The site on this WYL domain-containing protein from Bacillaceae posed a problem of mixed chemistry. Its strands exposed tyrosines and isoleucines among lysines and arginines, beside an acidic loop, so an antibody Fv had to cover nonpolar surface while accommodating charges of both signs.

Target sequence: MDGLLQRSIEENIPLEMIYLSENQELSQRKLIIKDLNDEYIIAYCLLRKQIRTFRRENILSIMPENRSKRPFLH

Starting Fv: VH: EVQLVQSGAEVKKPGSSVKVSCKASGGTFSSSLISWVRQAPGQGLEWMGVILTDLRFANYAQKFQGRVTITADESTSTAYMELSSLRSEDTAVYYCARLNKRRFTLDYWGQGTLVTVSS VL: NFMLTQPHSVSESPGKTVTISCTRSSGSIDKKLLQWYQQRPGSAPTTVIYEGSKRPSGVPDRFSGSIDSSSNSASLTISGLKTEDEADYYCQSRDIDTSSAVFGGGTKLTVL

Predicted complex (target, then binder):
């Protein structure tokens, strides 16, 4: 997780994140990570166009944004 | 060294707008979080908003939503705060401040810009 | 949407210890999002404590910070008071819902 977060900070790479809110609600978010400490991240939320803070322990998964790629076929 | 240098003091009439500049020198402006904070005479610090300088997206405090616009120009390493529909209670010193990454602290402050709103 | 409440003023003699409180009105106070700033007259603020208890380089170890979860408050403690410590002090936290900075009302420290 830390390598992907750091790469997003350094390269402005969009990430997709599954996040568990304090209300126990799951959400999928598209983010560019801008800063972090050991408990929180500061990120730009692409859909809401807002700077948001997220609790790291509530991040269930994170991955690079899916993009269409041409598959290699045999 | 990182320095934030702001534009000079301004005297404005009620109903007008003011635009304060904040130029970063001696350091990196790109990928910065720059906040604007004001302080009315004899009063405390009041956060107004923040901008991501490379993506040029801003968040605003609800109190100022609709009256404040925060922008950035990477080519001149300058952030701007524009406050419209000025009232006498907007008389304050306006600071820009840059977030120190990983600490989430405002460690680099401009010298402040006094804006006086009077008839 | 929360407020941080500080005493308006505190005073103490040189060499003594003073504690400035910062109480959060709603939601739990969080050490990792809590800072203290010092502002001398005519100057911009400077950081004296970050992440609740950590000191930036150059800040004397007589400045310390703590969190009391039961009272939902932070404290800035300055021991061995010097006349140069006379300033306004602000706590600050971040509202995670809006990602906004929230400042306390400020405390004027007088060193008698």
């Amino acid at each position: 997780m830390d390598g992907l977060l750091q790469r997003s900070i350094e390269e402005n790479i969009p990430l997709e994140m599954i996040y568990l809110s304090e209300n126990q609600e799951l959400s999928q978010r598209k983010l560019i990570i801008k800063d972090l400490n050991d408990e929180y991240i500061i990120a730009y939320c692409l859909l809401r166009k807002q700077i948001r803070t997220f609790r790291r322990e509530n991040i269930l998964s994170i991955m690079p944004e899916n993009r269409s790629k041409r598959p290699f076929l045999h | 060294e990182v320095q934030l240098v702001q534009s000079g003091a301004e005297v404005k009439k009620p109903g007008s707008s003011v635009k304060v500049s904040c130029k970063a020198s001696g350091g990196t402006f790109s990928s910065s979080l720059i906040s604007w904070v004001r302080q009315a005479p004899g009063q405390g610090l009041e956060w107004m908003g923040v901008i991501l300088t490379d993506l040029r997206f801003a968040n605003y405090a609800q109190k100022f939503q609709g009256r404040v616009t925060i922008t950035a120009d990477e080519s001149t390493s300058t952030a701007y705060m524009e406050l419209s529909s000025l009232r006498s209670e907007d008389t304050a010193v306006y600071y820009c401040a840059r977030l120190n990454k990983r600490r989430f602290t405002l460690d680099y402050w401009g010298q402040g810009t006094l804006v006086t709103v009077s008839s | 949407n929360f407020m941080l409440t500080q005493p308006h003023s505190v005073s103490e003699s040189p060499g003594k210890t003073v504690t400035i409180s910062c109480t959060r009105s709603s939601g739990s106070i969080d050490k990792k999002l809590l800072q203290w700033y010092q502002q001398r007259p005519g100057s911009a603020p400077t950081t004296v404590i970050y992440e609740g208890s950590k000191r930036p380089s150059g800040v004397p170890d007589r400045f310390s910070g703590s969190i009391d979860s039961s009272s939902n408050s932070a404290s800035l403690t300055i021991s061995g008071l010097k006349t140069e410590d006379e300033a306004d002090y602000y706590c600050q936290s971040r509202d995670i819902d809006t990602s906004s900075a929230v400042f306390g009302g400020g405390t004027k420290l007088t060193v008698l």

All structures and changes in binding described here were computed, and none was measured. Numbering is sequential along each chain. Binder residues are marked VH or VL, and unmarked residues belong to the target. Each variant was compared with the parent, the best design up to that point.

## Trial 1: VH 54 and VL 33

VH Asp54→Gly/VL Leu33→Trp was predicted to be severely damaging. In the parent, VH Asp54 formed a salt bridge with Lys34 and a hydrogen bond with Asn12, while VL Leu33 lay against Tyr40. The variant could not be placed reliably, so a lost charge pair and crowding by tryptophan were only possible explanations.

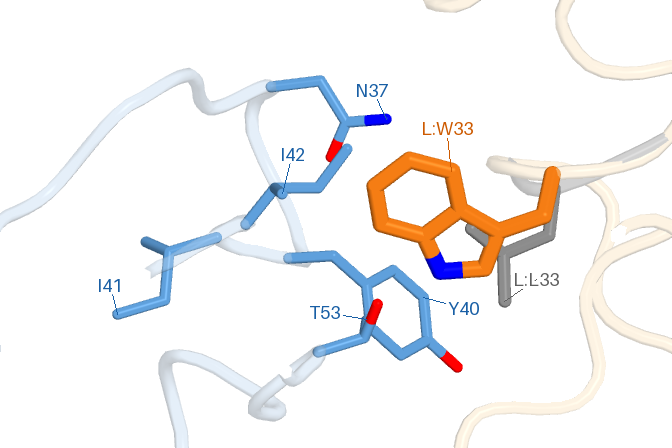
VL Leu33→Trp is overlaid on the parent's pose near Tyr40 and Ile42, with the old side chain gray, the new one orange and target residues blue. Dashes in these pictures mark polar contacts in a single prediction; some don't hold up in repeat predictions, and the text doesn't count them.

## Trial 2: VH 104 and VL 33

VH Phe104→Leu/VL Leu33→Met was computed to be unfavorable. The phenylalanine in CDR-H3 had covered Asp35 to Asn37 and Tyr40 to Ile42, sharing Tyr40 with VL Leu33. Leucine may have filled that broad space poorly, but the binding geometry was uncertain and either substitution could have contributed.

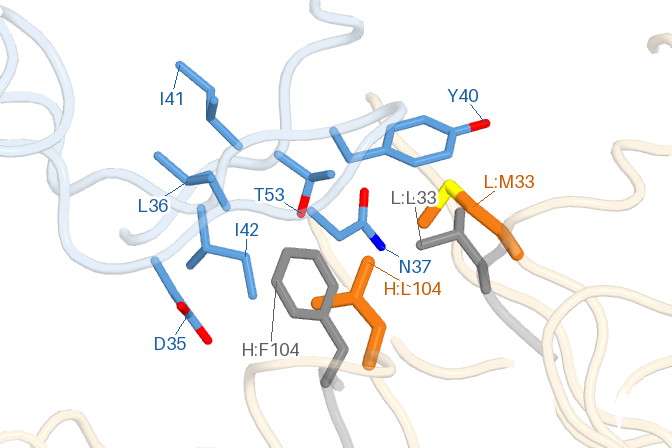
VH Phe104→Leu/VL Leu33→Met is shown with Asp35, Tyr40 and Ile42.

## Trial 3: VH 104

VH Phe104→Lys alone was predicted to be very harmful. No dependable model of the complex emerged. A flexible, charged chain probably could not replace the ring's flat packing surface, even with Asp35 nearby, since burying a charge costs its hydration.

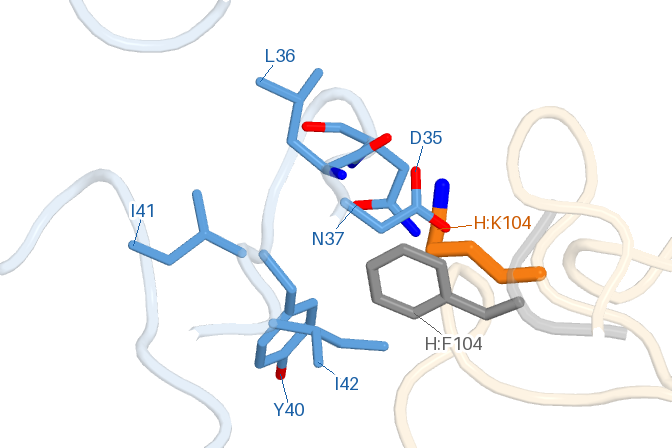
VH Phe104→Lys is laid onto the parent's pose beside Asp35, Tyr40 and Ile42.

## Trial 4: VH 59, VL 30 and VL 99

With VH Asn59→Phe/VL Asp30→Leu/VL Ser99→Phe, the Fv was expected to be a weaker binder. VH Asn59 had hydrogen-bonded to the Ile51 backbone, VL Ser99 to Thr53, and VL Asp30 to Tyr40, with the aspartate also pairing with Arg55. None of the new side chains could supply those bonds, although the uncertain pose left the decisive loss unknown.

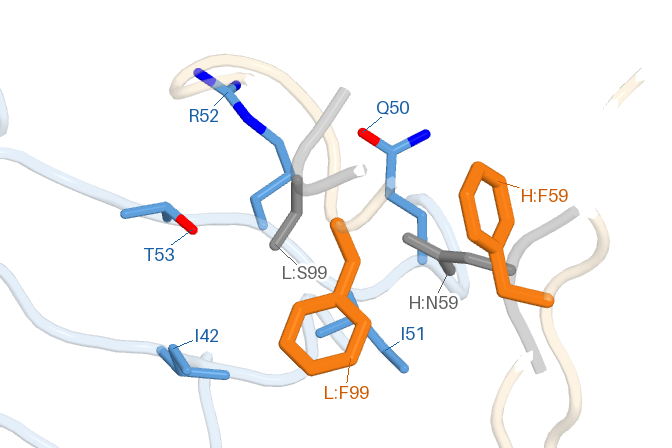
VH Asn59→Phe/VL Ser99→Phe appears with Ile51, Arg52 and Thr53.

## Trial 5: VH 52, VH 104 and VL 33

VH Leu52→Thr/VH Phe104→Trp/VL Leu33→Ile was predicted to be tolerated, without a gain, and the starting design remained the parent. Tryptophan kept the phenylalanine's contacts, reached Thr53 and hydrogen-bonded to Asp35. Threonine retained Lys34 and Ile51 but lost Tyr44, while isoleucine still met Tyr40. A larger aromatic thus seemed acceptable at VH 104, though gains and losses may have cancelled.

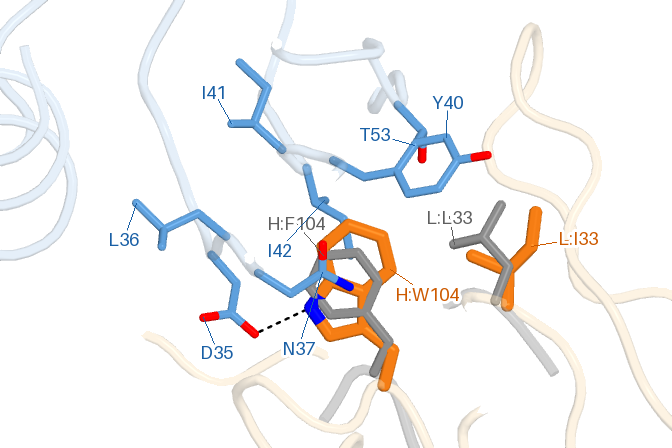
VH Phe104→Trp/VL Leu33→Ile is drawn with Asp35, Tyr40 and Thr53.

## Trial 6: VH 55, VH 101 and VL 96

VH Leu55→Phe/VH Lys101→Met/VL Ile96→Leu was computed to be favorable, and all three substitutions were carried forward. In CDR-H2, VH Phe55 touched Ile32 as well as Tyr44. VH Met101 gave up lysine's hydrogen bond to the Lys34 backbone but lay across Lys34, Asp35 and Ile42. VL Leu96 added Arg55 to the existing Tyr40 and Thr53 contacts.

Nearby, VH Arg102 exchanged hydrogen bonds to Gln6 and Asp35 for a salt bridge with Asp35, and VH Asp54 lost its bond to Asn12. Broader packing plausibly outweighed the lost bonds, but no single substitution could be credited.

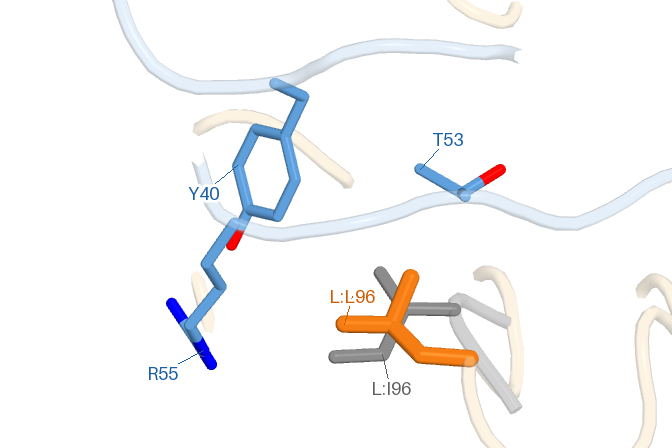
VL Ile96→Leu is shown beside Tyr40, Thr53 and Arg55.

## Trial 7: VH 57

VH Phe57→Val was predicted to be highly advantageous and gave the next parent. The smaller CDR-H2 residue preserved contact with Tyr44 and Lys49 and also met Gln50. A compact, branched side chain may have let the loop settle better against the strands, although the added contact hardly explained so large an effect.

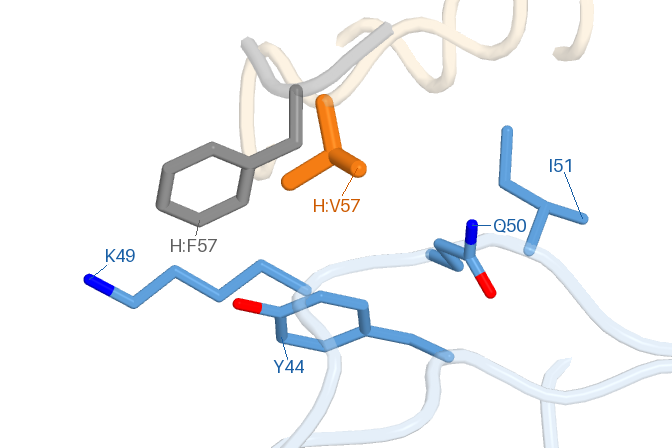
VH Phe57→Val appears with Tyr44, Lys49 and Gln50.

## Trial 8: VH 57, VH 99 and VL 99

VH Val57→Ile/VH Leu99→Ile/VL Ser99→Ala was predicted to be harmful. VH Ile57 touched the same residues as valine, and VH 99 lost only a glancing contact with Ile42. VL Ala99 rested on Ile51 but lacked the hydrogen bond that serine made to its backbone in this parent. That loss, or extra bulk at VH 57, may have mattered, but new bonds elsewhere in CDR-L3 made the contacts inconclusive.

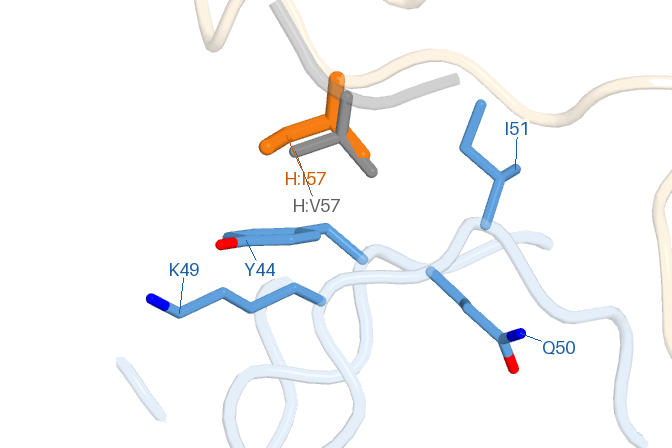
VH Val57→Ile is drawn against Tyr44, Lys49 and Gln50.

## Trial 9: VH 55 and VH 101

The variant carrying VH Phe55→Ile/VH Met101→Asp was expected to be a much weaker binder. Isoleucine kept Tyr44 and met Lys34, but no longer reached Asn12 or Ile32. Aspartate replaced methionine's packing with a negative charge next to Asp35, and the salt bridge from VH Arg102 disappeared. Repulsion probably compounded the poorer coverage.

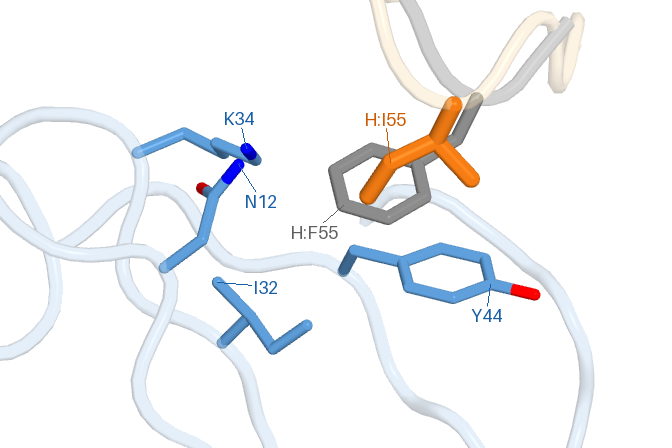
VH Phe55→Ile is shown with Asn12, Ile32, Lys34 and Tyr44.

## Trial 10: VH 101 and VL 51

VH Met101→His/VL Glu51→Gln was computed to be strongly unfavorable. Histidine hydrogen-bonded to Asp35 but lost Lys34 and Ile42, and VH Arg102 again lost its salt bridge. VL 51 only grazed Asn37 before and after. This pointed toward VH 101, without isolating it, and suggested that an added hydrogen bond need not repay lost packing.

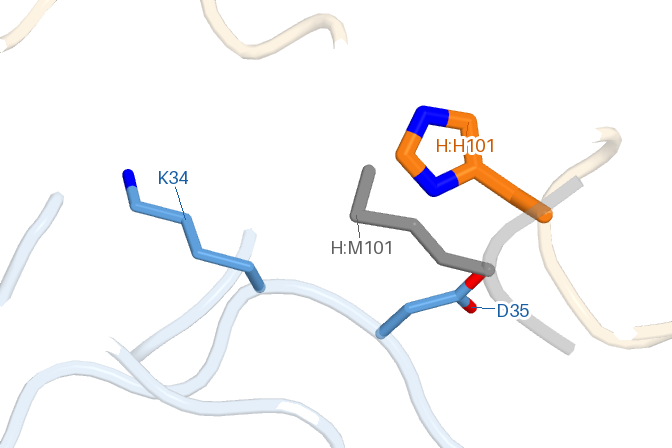
VH Met101→His appears near Lys34 and Asp35, with the parent laid onto the variant's pose.

## Trial 11: VH 59

On its own, VH Asn59→Arg was predicted to be severely damaging. Arginine kept the hydrogen bond to the Ile51 backbone, but its packing moved from Ile51 to Gln50, which VH Val57 ceased to touch. It also brought a positive charge close to Arg52, a likely source of the penalty.

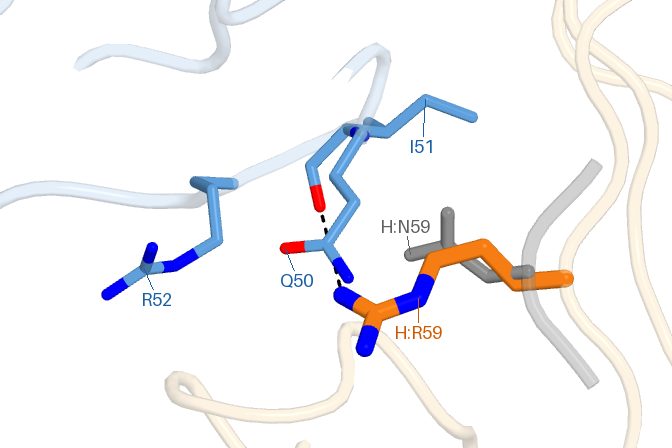
VH Asn59→Arg is drawn with Gln50, Ile51 and Arg52.

## Trial 12: VL 33 and VL 94

VL Leu33→Met/VL Arg94→Gly was predicted to be harmless but no improvement, so the parent stayed. Methionine maintained the Tyr40 contact, glycine gave up only a marginal touch on Thr53, and neighboring CDR-L3 residues gained contacts along Ile51 to Thr53. Tolerance of VL Met33 here hinted that VH Phe104→Leu had caused the decline in trial 2.

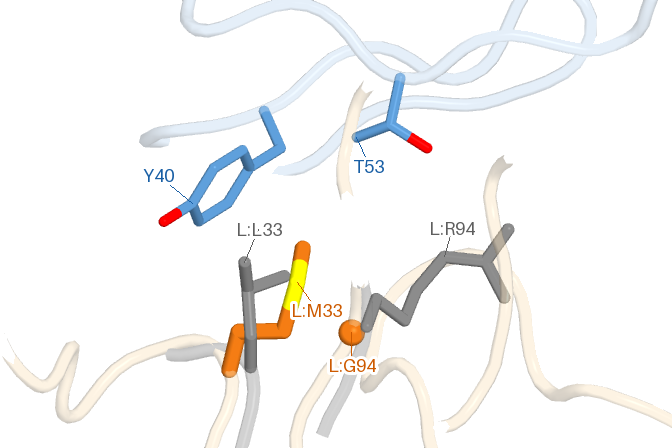
VL Leu33→Met/VL Arg94→Gly is shown with Tyr40 and Thr53.

## Trial 13: VH 52 and VH 104

VH Leu52→Phe/VH Phe104→Asp was predicted to be very harmful. In the parent, VH Leu52 sat against Lys34, Tyr44 and Ile51, and VH Phe104 against Tyr40, Ile42 and Thr53. The variant had no trustworthy pose. Crowding at the first position and an acid facing largely nonpolar surface at the second were both plausible causes.

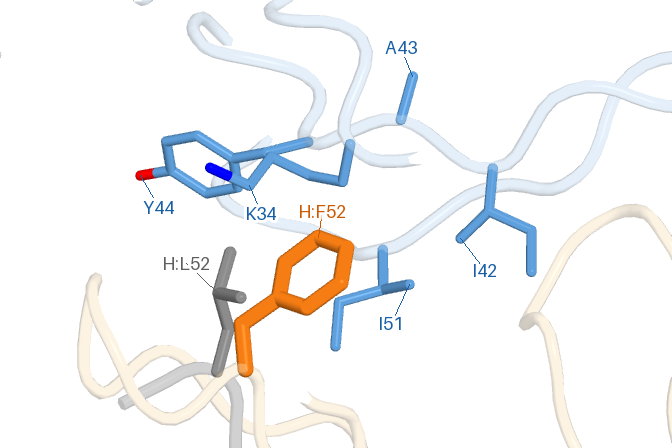
VH Leu52→Phe appears among Lys34, Tyr44 and Ile51.

## Trial 14: VH 55 and VH 57

The pair VH Phe55→Glu/VH Val57→His was computed to be highly unfavorable. Glutamate kept only Tyr44, losing Asn12 and Ile32. Histidine hydrogen-bonded to Tyr44 and still touched Lys49, but lost Gln50. Polar side chains apparently suited this patch less well than the hydrophobic pair did.

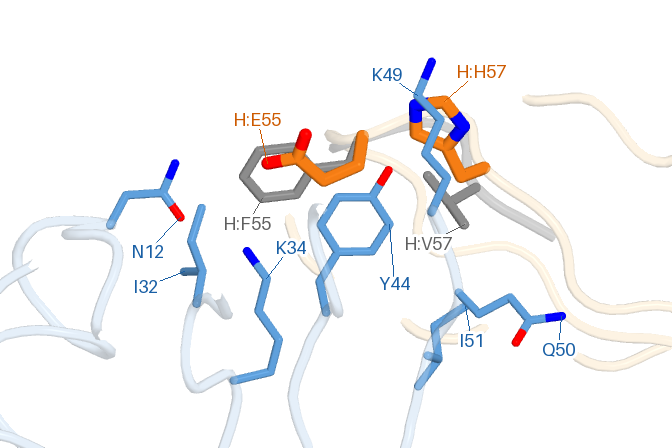
VH Phe55→Glu/VH Val57→His is drawn with Ile32, Tyr44, Lys49 and Gln50.

## Trial 15: VH 59 and VL 99

With VH Asn59→Leu/VL Ser99→Glu, the Fv was expected to be a stronger binder, and it became the parent. Both former residues had hydrogen-bonded to the Ile51 backbone. Leucine instead leaned on Gln50, while glutamate formed a salt bridge with Arg52 and hydrogen bonds to the backbone and side chain of Thr53. VL Arg94 also bonded to Thr53, though some packing on Ile42 and Asn12 was lost. Complementing the charge of Arg52 offered an explanation consistent with trial 11, but neither substitution was tested alone.

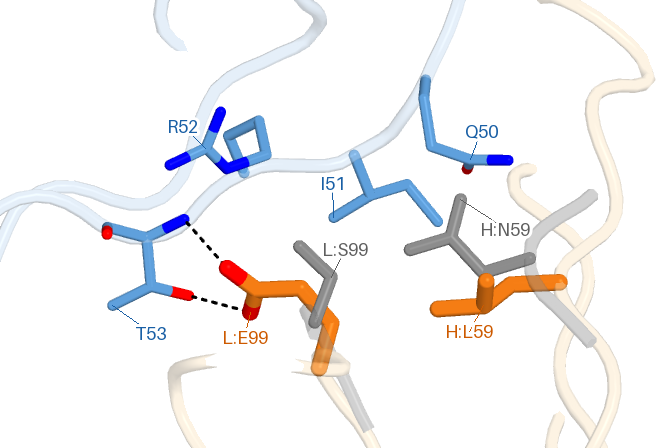
VH Asn59→Leu/VL Ser99→Glu is shown along Gln50 to Thr53.

## Trial 16: VH 102 and VL 99

VH Arg102→Asn/VL Glu99→Val was predicted to be greatly damaging. It removed the charged partners of both Asp35 and Arg52, along with glutamate's hydrogen bonds to Thr53. Those losses probably accounted for the result, although the new complex could not be modelled with confidence.

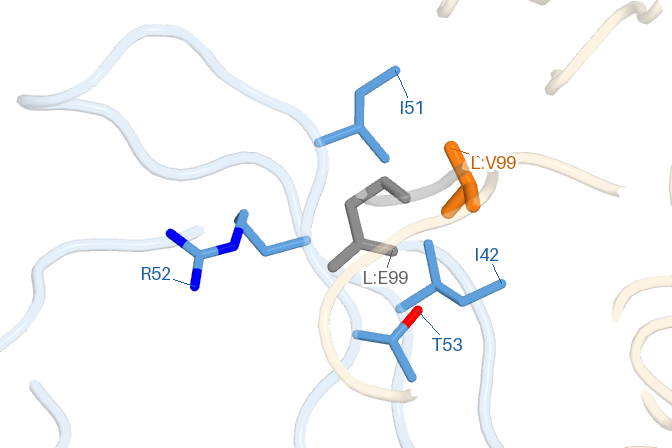
VL Glu99→Val appears beside Ile51, Arg52 and Thr53.

## Trial 17: VH 100, VH 104 and VL 99

VH Asn100→Asp/VH Phe104→Leu/VL Glu99→Ser was expected to yield a far weaker binder. VH Asn100 had made no lasting target contact, whereas the other substitutions removed the ring on Tyr40 and Thr53 and the charge paired with Arg52. Without a reliable pose, their shares could not be separated from any indirect effect of the aspartate.

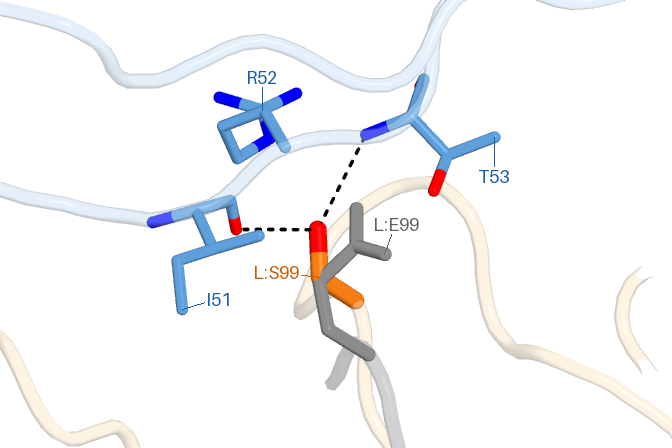
VL Glu99→Ser is drawn with Ile51, Arg52 and Thr53.

## The resulting design

The best design overall came from trial 15 and was expected to be a much stronger binder than the start. It carried VH Leu55→Phe/VH Phe57→Val/VH Asn59→Leu/VH Lys101→Met/VL Ile96→Leu/VL Ser99→Glu, and its interface was modelled with confidence.

Final Fv: VH: EVQLVQSGAEVKKPGSSVKVSCKASGGTFSSSLISWVRQAPGQGLEWMGVILTDFRVALYAQKFQGRVTITADESTSTAYMELSSLRSEDTAVYYCARLNMRRFTLDYWGQGTLVTVSS VL: NFMLTQPHSVSESPGKTVTISCTRSSGSIDKKLLQWYQQRPGSAPTTVIYEGSKRPSGVPDRFSGSIDSSSNSASLTISGLKTEDEADYYCQSRDLDTESAVFGGGTKLTVL

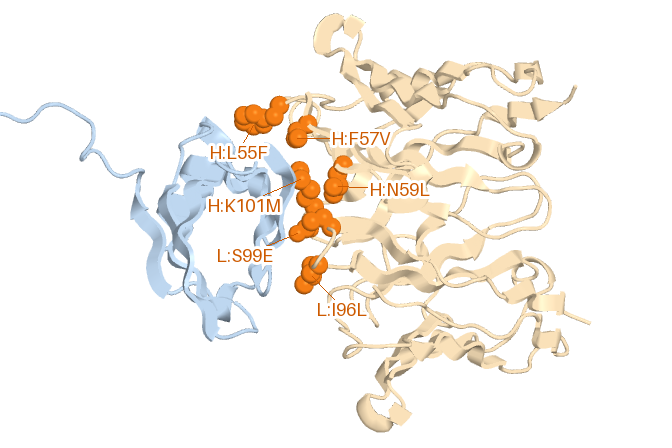
The whole final complex shows the target in pale blue and the binder in pale orange, with side chains that differ from the start as orange spheres.

## What this target wants

The predictions favored hydrophobic side chains of suitable size over the strands. Around Tyr44, that meant leucine at VH 52, phenylalanine reaching Ile32 from VH 55, and compact valine at VH 57, the only gain isolated to one substitution. Methionine at VH 101 spanned Lys34, Asp35 and Ile42. Tyr40 was best covered by an aromatic at VH 104, supported by nonpolar residues at VL 33 and VL 96. There appeared to be some latitude at VL 33 and VL 94.

Around this packing, the favored design matched charges: VH Asp54 with Lys34, VH Arg102 with Asp35, VL Asp30 with Arg55, the unvaried VL Lys32 with Asp38, and VL Glu99, introduced together with VH Leu59, with Arg52.

The predictions argued most directly against lysine at VH 104 and arginine at VH 59. Combined substitutions also cautioned against other nonaromatic residues at VH 104, an acid beside Asp35, polar replacements at VH 55, VH 57 and VH 101, and removal of the salt bridges.